The target is a bacterial peptidase M19, with this sequence: MDRLGMILDVTHLSDECFWQALDIHQGTVWASHSNCRALVPDPRQFDDDQIKGLIARGGVMGAALDAWMMVPGWTRGKTTPQEMGLKLEVICDHIDHVCQLAGNALHSGIGTDLDGGYGIEQTPEDLDTIADLARIPAMLGKRGYKEEDIANIMHGNYLRLLREAWAE

The starting antibody Fv, numbered sequentially along each chain, is: VH: EVQLVESGGGLVQPGGSLRLSCAASGYTISDEDTHWVRQAPGKGLEWVARVLDEVDYKSYNQKFKGRFTLSVDNSKNTAYLQMNSLRAEDTAVYYCARGQLDWWGQGTLVTVSS VL: DIQMTQSPSSLSASVGDRVTITCRSSQSLQVLSFVNLVHWYQQKPGKAPKLLIYTAKLLDSGVPSRFSGSGSGTDFTLTISSLQPEDFATYFCSQMLKDPWTFGQGTKVEIK

Predicted complex (target, then binder):
Amino acid sequence: MDRLGMILDVTHLSDECFWQALDIHQGTVWASHSNCRALVPDPRQFDDDQIKGLIARGGVMGAALDAWMMVPGWTRGKTTPQEMGLKLEVICDHIDHVCQLAGNALHSGIGTDLDGGYGIEQTPEDLDTIADLARIPAMLGKRGYKEEDIANIMHGNYLRLLREAWAE
Amino acid sequence: EVQLVESGGGLVQPGGSLRLSCAASGYTISDEDTHWVRQAPGKGLEWVARVLDEVDYKSYNQKFKGRFTLSVDNSKNTAYLQMNSLRAEDTAVYYCARGQLDWWGQGTLVTVSS
Amino acid sequence: DIQMTQSPSSLSASVGDRVTITCRSSQSLQVLSFVNLVHWYQQKPGKAPKLLIYTAKLLDSGVPSRFSGSGSGTDFTLTISSLQPEDFATYFCSQMLKDPWTFGQGTKVEIK
Repeated sequence: MDRLGMILDVTHLSDECFWQALDIHQGTVWASHSNCRALVPDPRQFDDDQIKGLIARGGVMGAALDAWMMVPGWTRGKTTPQEMGLKLEVICDHIDHVCQLAGNALHSGIGTDLDGGYGIEQTPEDLDTIADLARIPAMLGKRGYKEEDIANIMHGNYLRLLREAWAE
Repeated sequence: EVQLVESGGGLVQPGGSLRLSCAASGYTISDEDTHWVRQAPGKGLEWVARVLDEVDYKSYNQKFKGRFTLSVDNSKNTAYLQMNSLRAEDTAVYYCARGQLDWWGQGTLVTVSS
Repeated sequence: DIQMTQSPSSLSASVGDRVTITCRSSQSLQVLSFVNLVHWYQQKPGKAPKLLIYTAKLLDSGVPSRFSGSGSGTDFTLTISSLQPEDFATYFCSQMLKDPWTFGQGTKVEIK
């Protein structure tokens, strides 16, 4: 498996299966859309030890834009973005958490499952189209991220994983 | 419409076992947390356990020392609480509830008595 | 476990009175600078609890506007601005930050 250049996506794994998969798979690992359990205390998100495990493997955690994964206390089918006050900038809190655990900006990215069957009522109130994602770099800049770090978060970290997987 | 219906309560002797059922309708049970919360007569609310079947997550209040076990049968859209080694202090109304405890069943009474 | 301490344990009030119930947690329940993982419930005898307020301040669907919630961190308040006959019940706060989820002891609101 590892010798075939496959990328293991650990998204949706149970906690036990996450650690078993990391133990078995020696190649590239990635979470395509998972957020931080420290901010959203839900078993679908990764706890700090899981995030550190992914970081230790050189992996990247793609921050999810599904509202129920960004903010806790969300009831699917009931809660609205306006009612909760959920804004796109909350994604930066999840990105910050990963980067602080890593001590760098090499292990966080933007999640790739934006069209996973949810509409605008299941995303931040200020995210109407994919074009709204272009505001994230400025939000990261206001938090003190440098241009190189922002470029890595927005696409460079993902490209690094692909190059590593193809070299195998 | 969302609905949760508990069943399986009744009278049982100390040391006995019961299995409680929480039949869900109006949503897919594996997509949301299902909680069990109990209330002894004249007392407050006590969280027992939760399951999120989507990620095979189960969490139990340690107070029950492994005597209770959760399971989900997706074909029946039903969650179960298996209660073993029952004691008199387990006498309570047992509720199941969804997600953020935003929707509750009517409860089922468990009486543990000689 | 996170302890939830309600005050008072009971109170007597008349229709039209303003009622305030407090809940204090043993550790902060705030996440993301704007979310507090505290819910408030109403329970009438022989009935299941009913959600009133979620995340400290948001009213659940269909809950009358005389109910409001406030607070952050460790200190939370449920207010009924003008008590109605149907509001005589027991009220609970609960935390959703950490398993096991825990409830306050309850506050019984009775007719004076």

All structures and effects on binding described here come from a prediction model, and none has been measured in a laboratory.

What happens when heavy-chain D33->A and light-chain F34->T are made together? D33, in CDR-H1, sits near the like charge of the target's D42, while F34, in CDR-L1, rests against the target's V71 and V90. The mutant ranks far lower than the starting design, which remains the current lead. The model cannot place it reliably on the target, so there are no new contacts to read. Removing a repulsion should help in principle, which casts suspicion on trading a large hydrophobic ring for a small polar threonine, but this pair cannot separate the two effects.

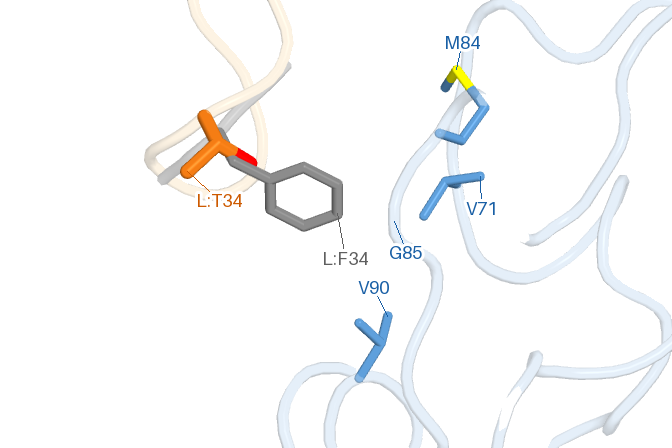
Light-chain F34->T is shown near the target's V71, M84, G85 and V90, with the old side chain gray, the new one orange and target residues blue. Here and below, any dashes link polar atoms that lie close in one sampled model; the text counts only contacts that most of the models share.

How does the design respond to light-chain V31->L, at a CDR-L1 position that touches the target's P72? This mutant is expected to be a stronger binder, and it becomes the current lead. Leucine keeps the contact with P72 and also reaches the target's P41, while its neighbor, light-chain L32, now meets P72 too. Proline rings offer a nonpolar surface, and the extra carbon probably lets leucine span a stretch of it that valine is too short to cover.

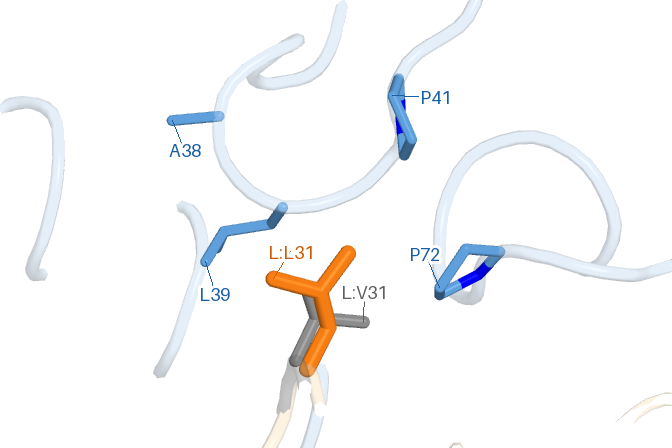
Light-chain V31->L is shown with the target's A38, L39, P41 and P72.

Does it matter if light-chain Y54->F removes a hydroxyl group from the framework? In the current lead, this tyrosine lies against the target's T79 and forms a hydrogen bond with it. The mutation is predicted to be harmless but brings no gain, so it is not kept. The phenylalanine ring sits against the target's K78 and T79. Elsewhere, heavy-chain R98 gains a hydrogen bond to the backbone of the target's R76, heavy-chain D102 loses its salt bridge to the target's K78, and light-chain L58 loses touch with the target's M84. These shifts may roughly cancel, and the hydroxyl appears dispensable.

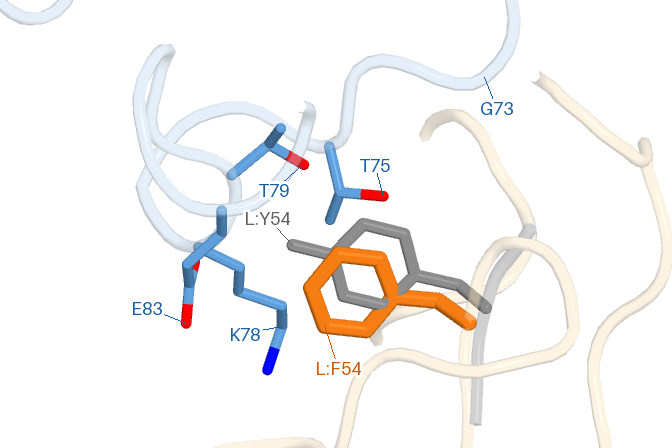
Light-chain Y54->F is shown with the target's G73, T75, K78, T79 and E83.

What comes of pairing light-chain F34->V with light-chain L58->K? F34 leans on the target's V71 and V90, and L58, in CDR-L2, lies along the target's E83 and M84. The modelled interface deteriorates sharply, and the pair is discarded. No dependable bound arrangement emerges, so there is no telling whether lysine could pair with E83. Either mutation could be responsible, although this is the second severe drop to involve a smaller side chain at position 34.

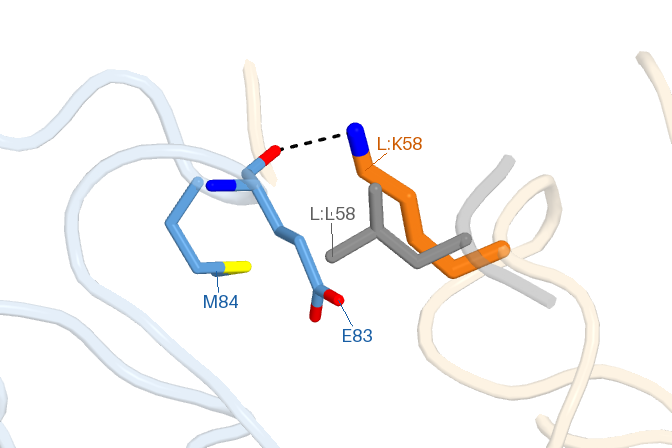
Light-chain L58->K is shown beside the target's E83 and M84.

Can leucine stand in for that ring, with light-chain F34->L as the only mutation? It would preserve the hydrophobic character that phenylalanine presents to the target's V71 and V90. The mutant is expected to be a much weaker binder, and the current lead stays. Again the model finds no convincing way to dock the antibody, and this time the loss belongs to position 34 alone. Hydrophobicity is apparently not enough: the size or flat shape of the ring probably matters. This could also account for both earlier drops, without clearing the mutations that accompanied them.

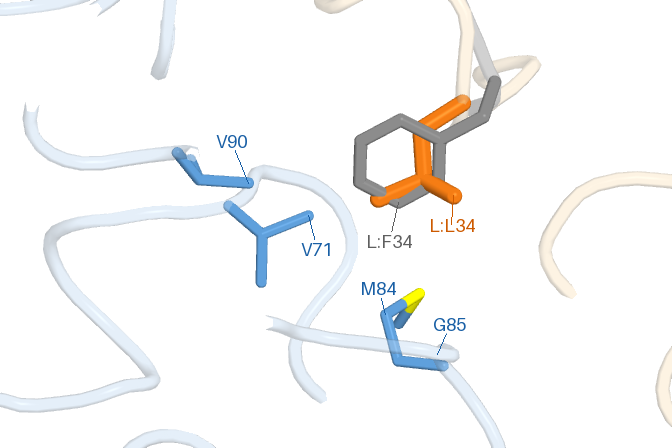
Light-chain F34->L is shown with the target's V71, M84, G85 and V90.

What if bulk is redistributed along CDR-L1, through light-chain V35->Y and L37->V? V35 touches the target's V71 and P72, and L37 touches its P41 and P72. The combination is predicted to be very harmful and is dropped. Its position on the target is too uncertain to inspect. Tyrosine might crowd a space suited to valine, or the shorter residue at 37 might fall short of the prolines, but neither mutation is tested alone.

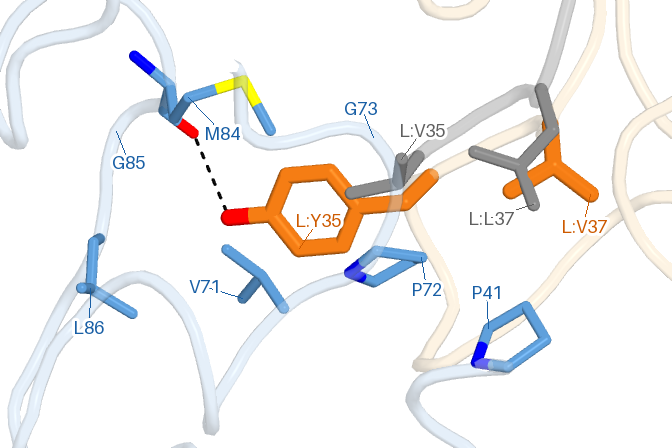
Light-chain V35->Y and L37->V are shown with the target's P41, V71, P72, G73, M84, G85 and L86.

How much difference does one carbon make in light-chain L32->V? This CDR-L1 leucine nestles among the target's L39, V71, P72, V90 and D93. The mutant ranks far below the current lead, so leucine stays. The prediction yields no trustworthy complex. A plausible reading is that valine, which is shorter and branches closer to the backbone, cannot fill this mostly hydrophobic recess.

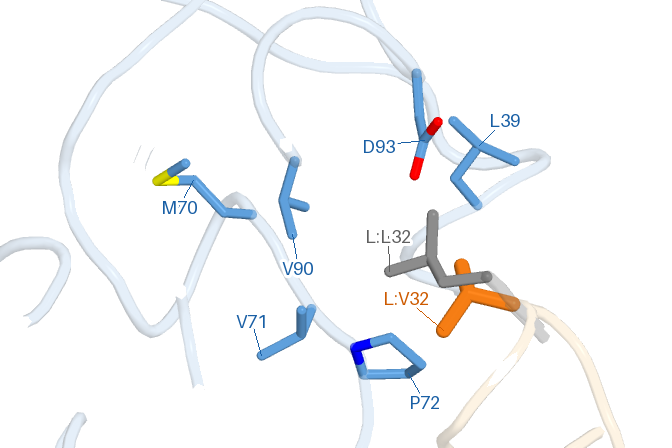
Light-chain L32->V is shown with the target's L39, M70, V71, P72, V90 and D93.

What about going larger, with light-chain L32->F, where leucine meets the target's L39, V71, P72, V90 and D93? Here too the mutant is expected to be a far weaker binder, and it is set aside. The model cannot settle on a binding mode. Since a smaller and a larger hydrophobic residue both fare badly, the site seems to select for shape, with a rigid ring perhaps too bulky for the space that leucine fits.

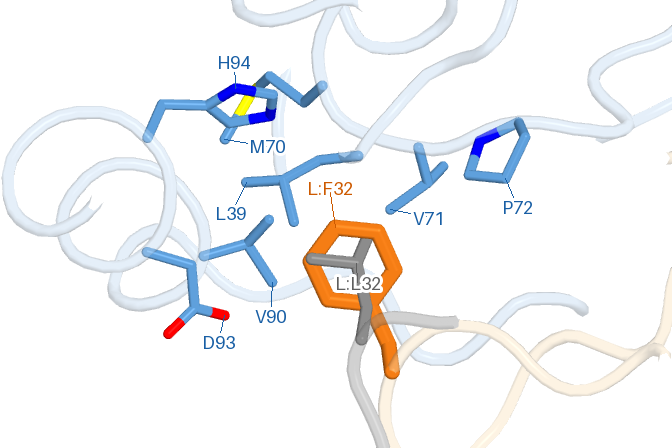
Light-chain L32->F is shown with the target's L39, M70, V71, P72, V90, D93 and H94.

What effect does light-chain M96->S have, given that this CDR-L3 methionine only grazes the target's P41? The mutation is predicted to be helpful, and the mutant takes over as the current lead. Serine is just as marginal to P41, and the only other difference is that light-chain Y54 no longer rests against the target's T79, though their hydrogen bond remains. The contacts do not explain the gain. A smaller residue might let the nearby loops settle more comfortably, but that is conjecture.

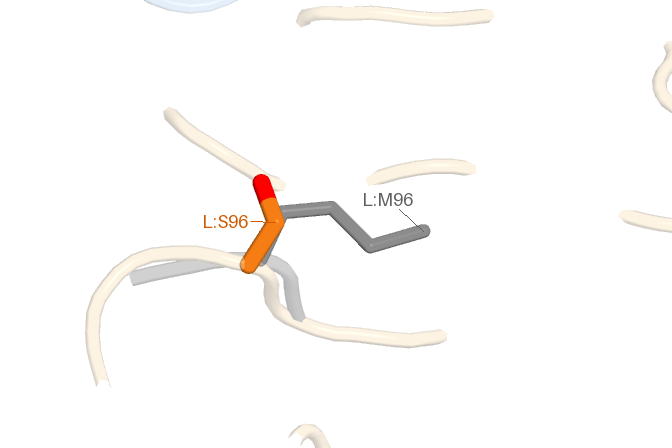
Light-chain M96->S is shown, with no target residue near enough to be drawn.

How does isoleucine fare against the target's V71 and V90, when light-chain F34->I replaces the ring that covers them? The mutant ranks lower, though the drop is less severe than with leucine, and phenylalanine is retained. Isoleucine only brushes the target's V71, M84 and V90, and light-chain L32 slips away from the target's P72. The looser fit supports the idea that smaller side chains cannot cover this patch as the ring does. Why isoleucine costs less than leucine is unclear.

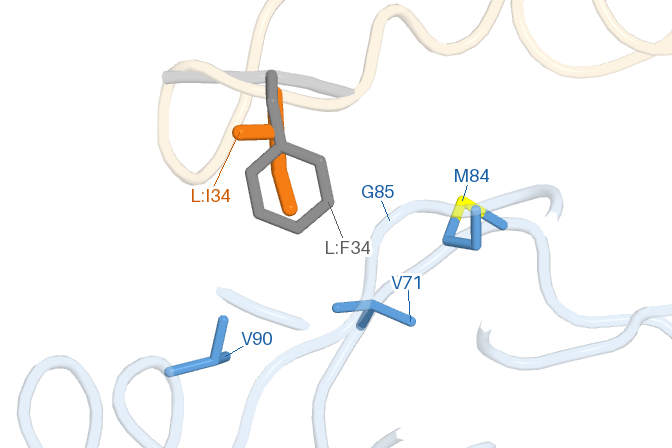
Light-chain F34->I is shown with the target's V71, M84, G85 and V90.

What follows from removing a charge with heavy-chain D102->T? This CDR-H3 aspartate touches the target's T75 and forms a salt bridge with its K78. The ranking is essentially unchanged, and the current lead keeps its aspartate. Threonine lies against both T75 and K78 without the charge pairing. Heavy-chain W103 also comes into contact with those two residues, and light-chain D60 moves up against K78. The added packing may make up for the lost bridge, or the bridge may be worth little, as is common where water competes for the charges.

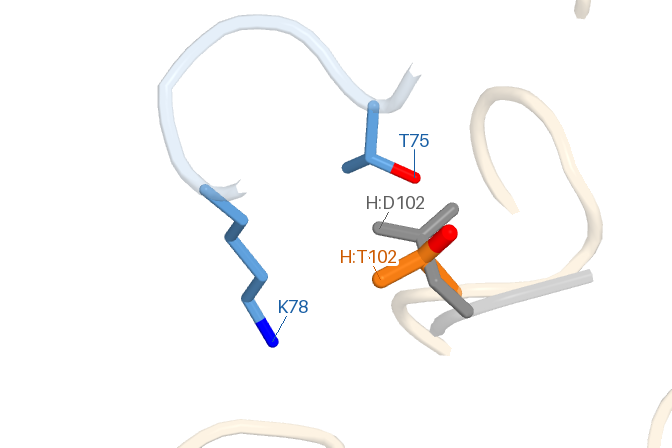
Heavy-chain D102->T is shown with the target's T75 and K78.

Where do light-chain L58->N and light-chain L97->I take the design? L58 lies along the target's E83 and M84, whereas L97, in CDR-L3, is only just within reach of the target's P41. The modelled interface improves, and both mutations are carried into the current lead. Neither new residue makes much contact: N58 skims E83 and M84, and I97 stays on the fringe of P41.

The visible changes are elsewhere. Light-chain V35 gains the target's M84, heavy-chain L52 gains its R44, and light-chain Y54 switches its hydrogen bond from the target's T79 to E83, while light-chain L32 gives up the target's P72. A small resettling of the interface may underlie the gain, and a polar asparagine may be a more suitable neighbor for E83, but neither mutation can be credited separately.

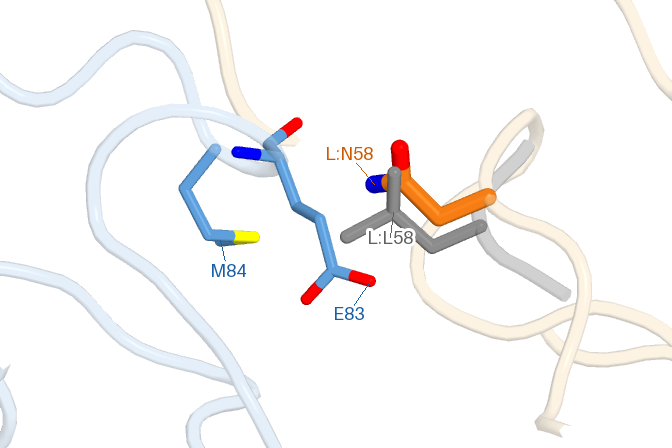
Light-chain L58->N is shown beside the target's E83 and M84.

What results from heavy-chain D102->E together with light-chain S33->N? D102 forms its salt bridge with the target's K78, while S33, in CDR-L1, has no consistent contact with the target. The mutant ranks level with the current lead and is not adopted. Glutamate keeps the negative charge but loses the bridge, touching the target's T75 instead, and N33 finds no lasting partner. As with threonine at 102, the bridge seems expendable, unless the second mutation hides a cost.

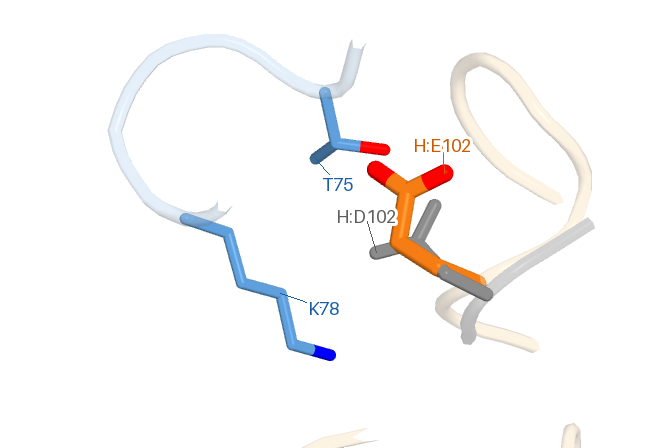
Heavy-chain D102->E is shown with the target's T75 and K78.

What does light-chain S33->N do alone, at a position that has no regular partner on the target? It is predicted to be neutral, and serine stays. Asparagine likewise remains out of steady contact, which probably explains why this position accepts a change although it lies between the sensitive light-chain L32 and F34. The result also suggests that heavy-chain D102->E is close to neutral by itself.

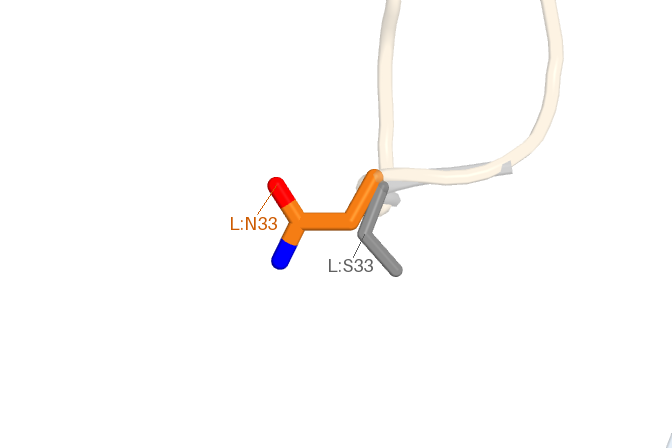
Light-chain S33->N is shown, with no target residue within drawing range.

What is the effect of heavy-chain D56->Y combined with light-chain L32->I? D56, in CDR-H2, sits near the like charge of the target's E16, and L32 is in contact with the target's L39, V71, V90 and D93. The modelled interface deteriorates severely, and neither mutation is kept. No reliable placement is found. Isoleucine matches leucine in size but branches next to the backbone, as valine does, so a poor fit at position 32 would agree with the earlier mutants. The tyrosine could also be at fault, and the value of relieving the repulsion with E16 remains unknown.

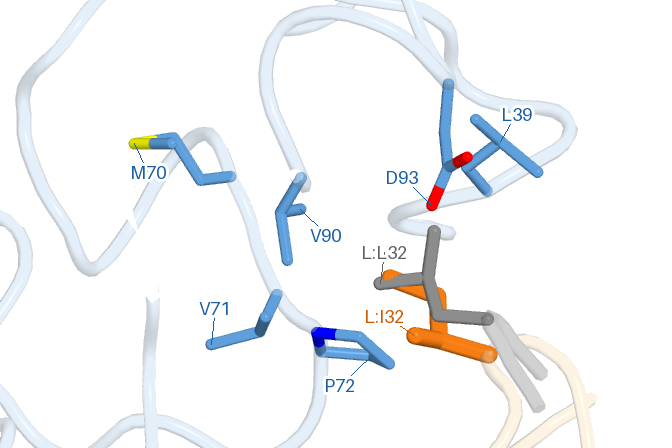
Light-chain L32->I is shown with the target's L39, M70, V71, P72, V90 and D93.

The best design overall carries light-chain V31->L, M96->S, L58->N and L97->I, with the heavy chain unchanged. It ranks far higher than the starting design, although its interface is predicted with only moderate confidence. Its sequence is: VH: EVQLVESGGGLVQPGGSLRLSCAASGYTISDEDTHWVRQAPGKGLEWVARVLDEVDYKSYNQKFKGRFTLSVDNSKNTAYLQMNSLRAEDTAVYYCARGQLDWWGQGTLVTVSS VL: DIQMTQSPSSLSASVGDRVTITCRSSQSLQLLSFVNLVHWYQQKPGKAPKLLIYTAKNLDSGVPSRFSGSGSGTDFTLTISSLQPEDFATYFCSQSIKDPWTFGQGTKVEIK

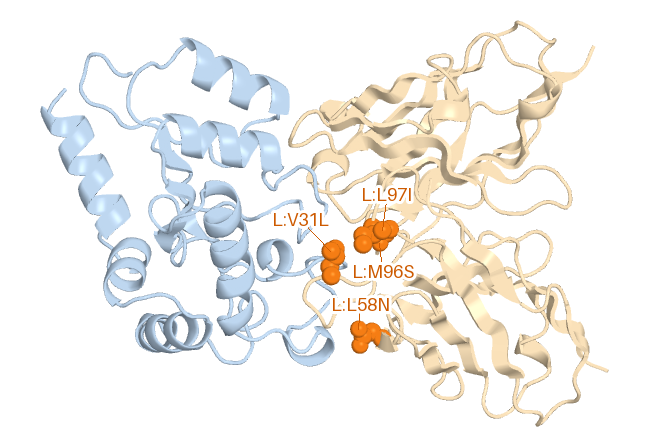
The whole final complex is shown with the target in pale blue, the binder in pale orange and the side chains that differ from the start as orange spheres.

Against this target, the predictions favor a closely fitted hydrophobic CDR-L1. Light-chain position 32 needs leucine in the recess formed by the target's L39, V71, V90 and D93, and position 34 needs its phenylalanine ring against the target's V71 and V90. Leucine at light-chain 31 does better than valine, reaching both P41 and P72 on the target. Light-chain V35 and L37 complete the patch and are best retained, though they are tested only as a pair. At the margins, the model prefers serine at light-chain 96, and asparagine at 58 together with isoleucine at 97, for less evident reasons.

The polar contacts that were probed look more forgiving: the hydroxyl of light-chain Y54 and the salt bridge from heavy-chain D102 can each go at little predicted cost. Heavy-chain L52, V55 and Y57 gather around the target's P43, and heavy-chain E54 pairs with its R44, but their importance is untested. The predictions argue most firmly against shrinking light-chain F34 or changing the size or shape of light-chain L32, even when the replacement is another hydrophobic residue.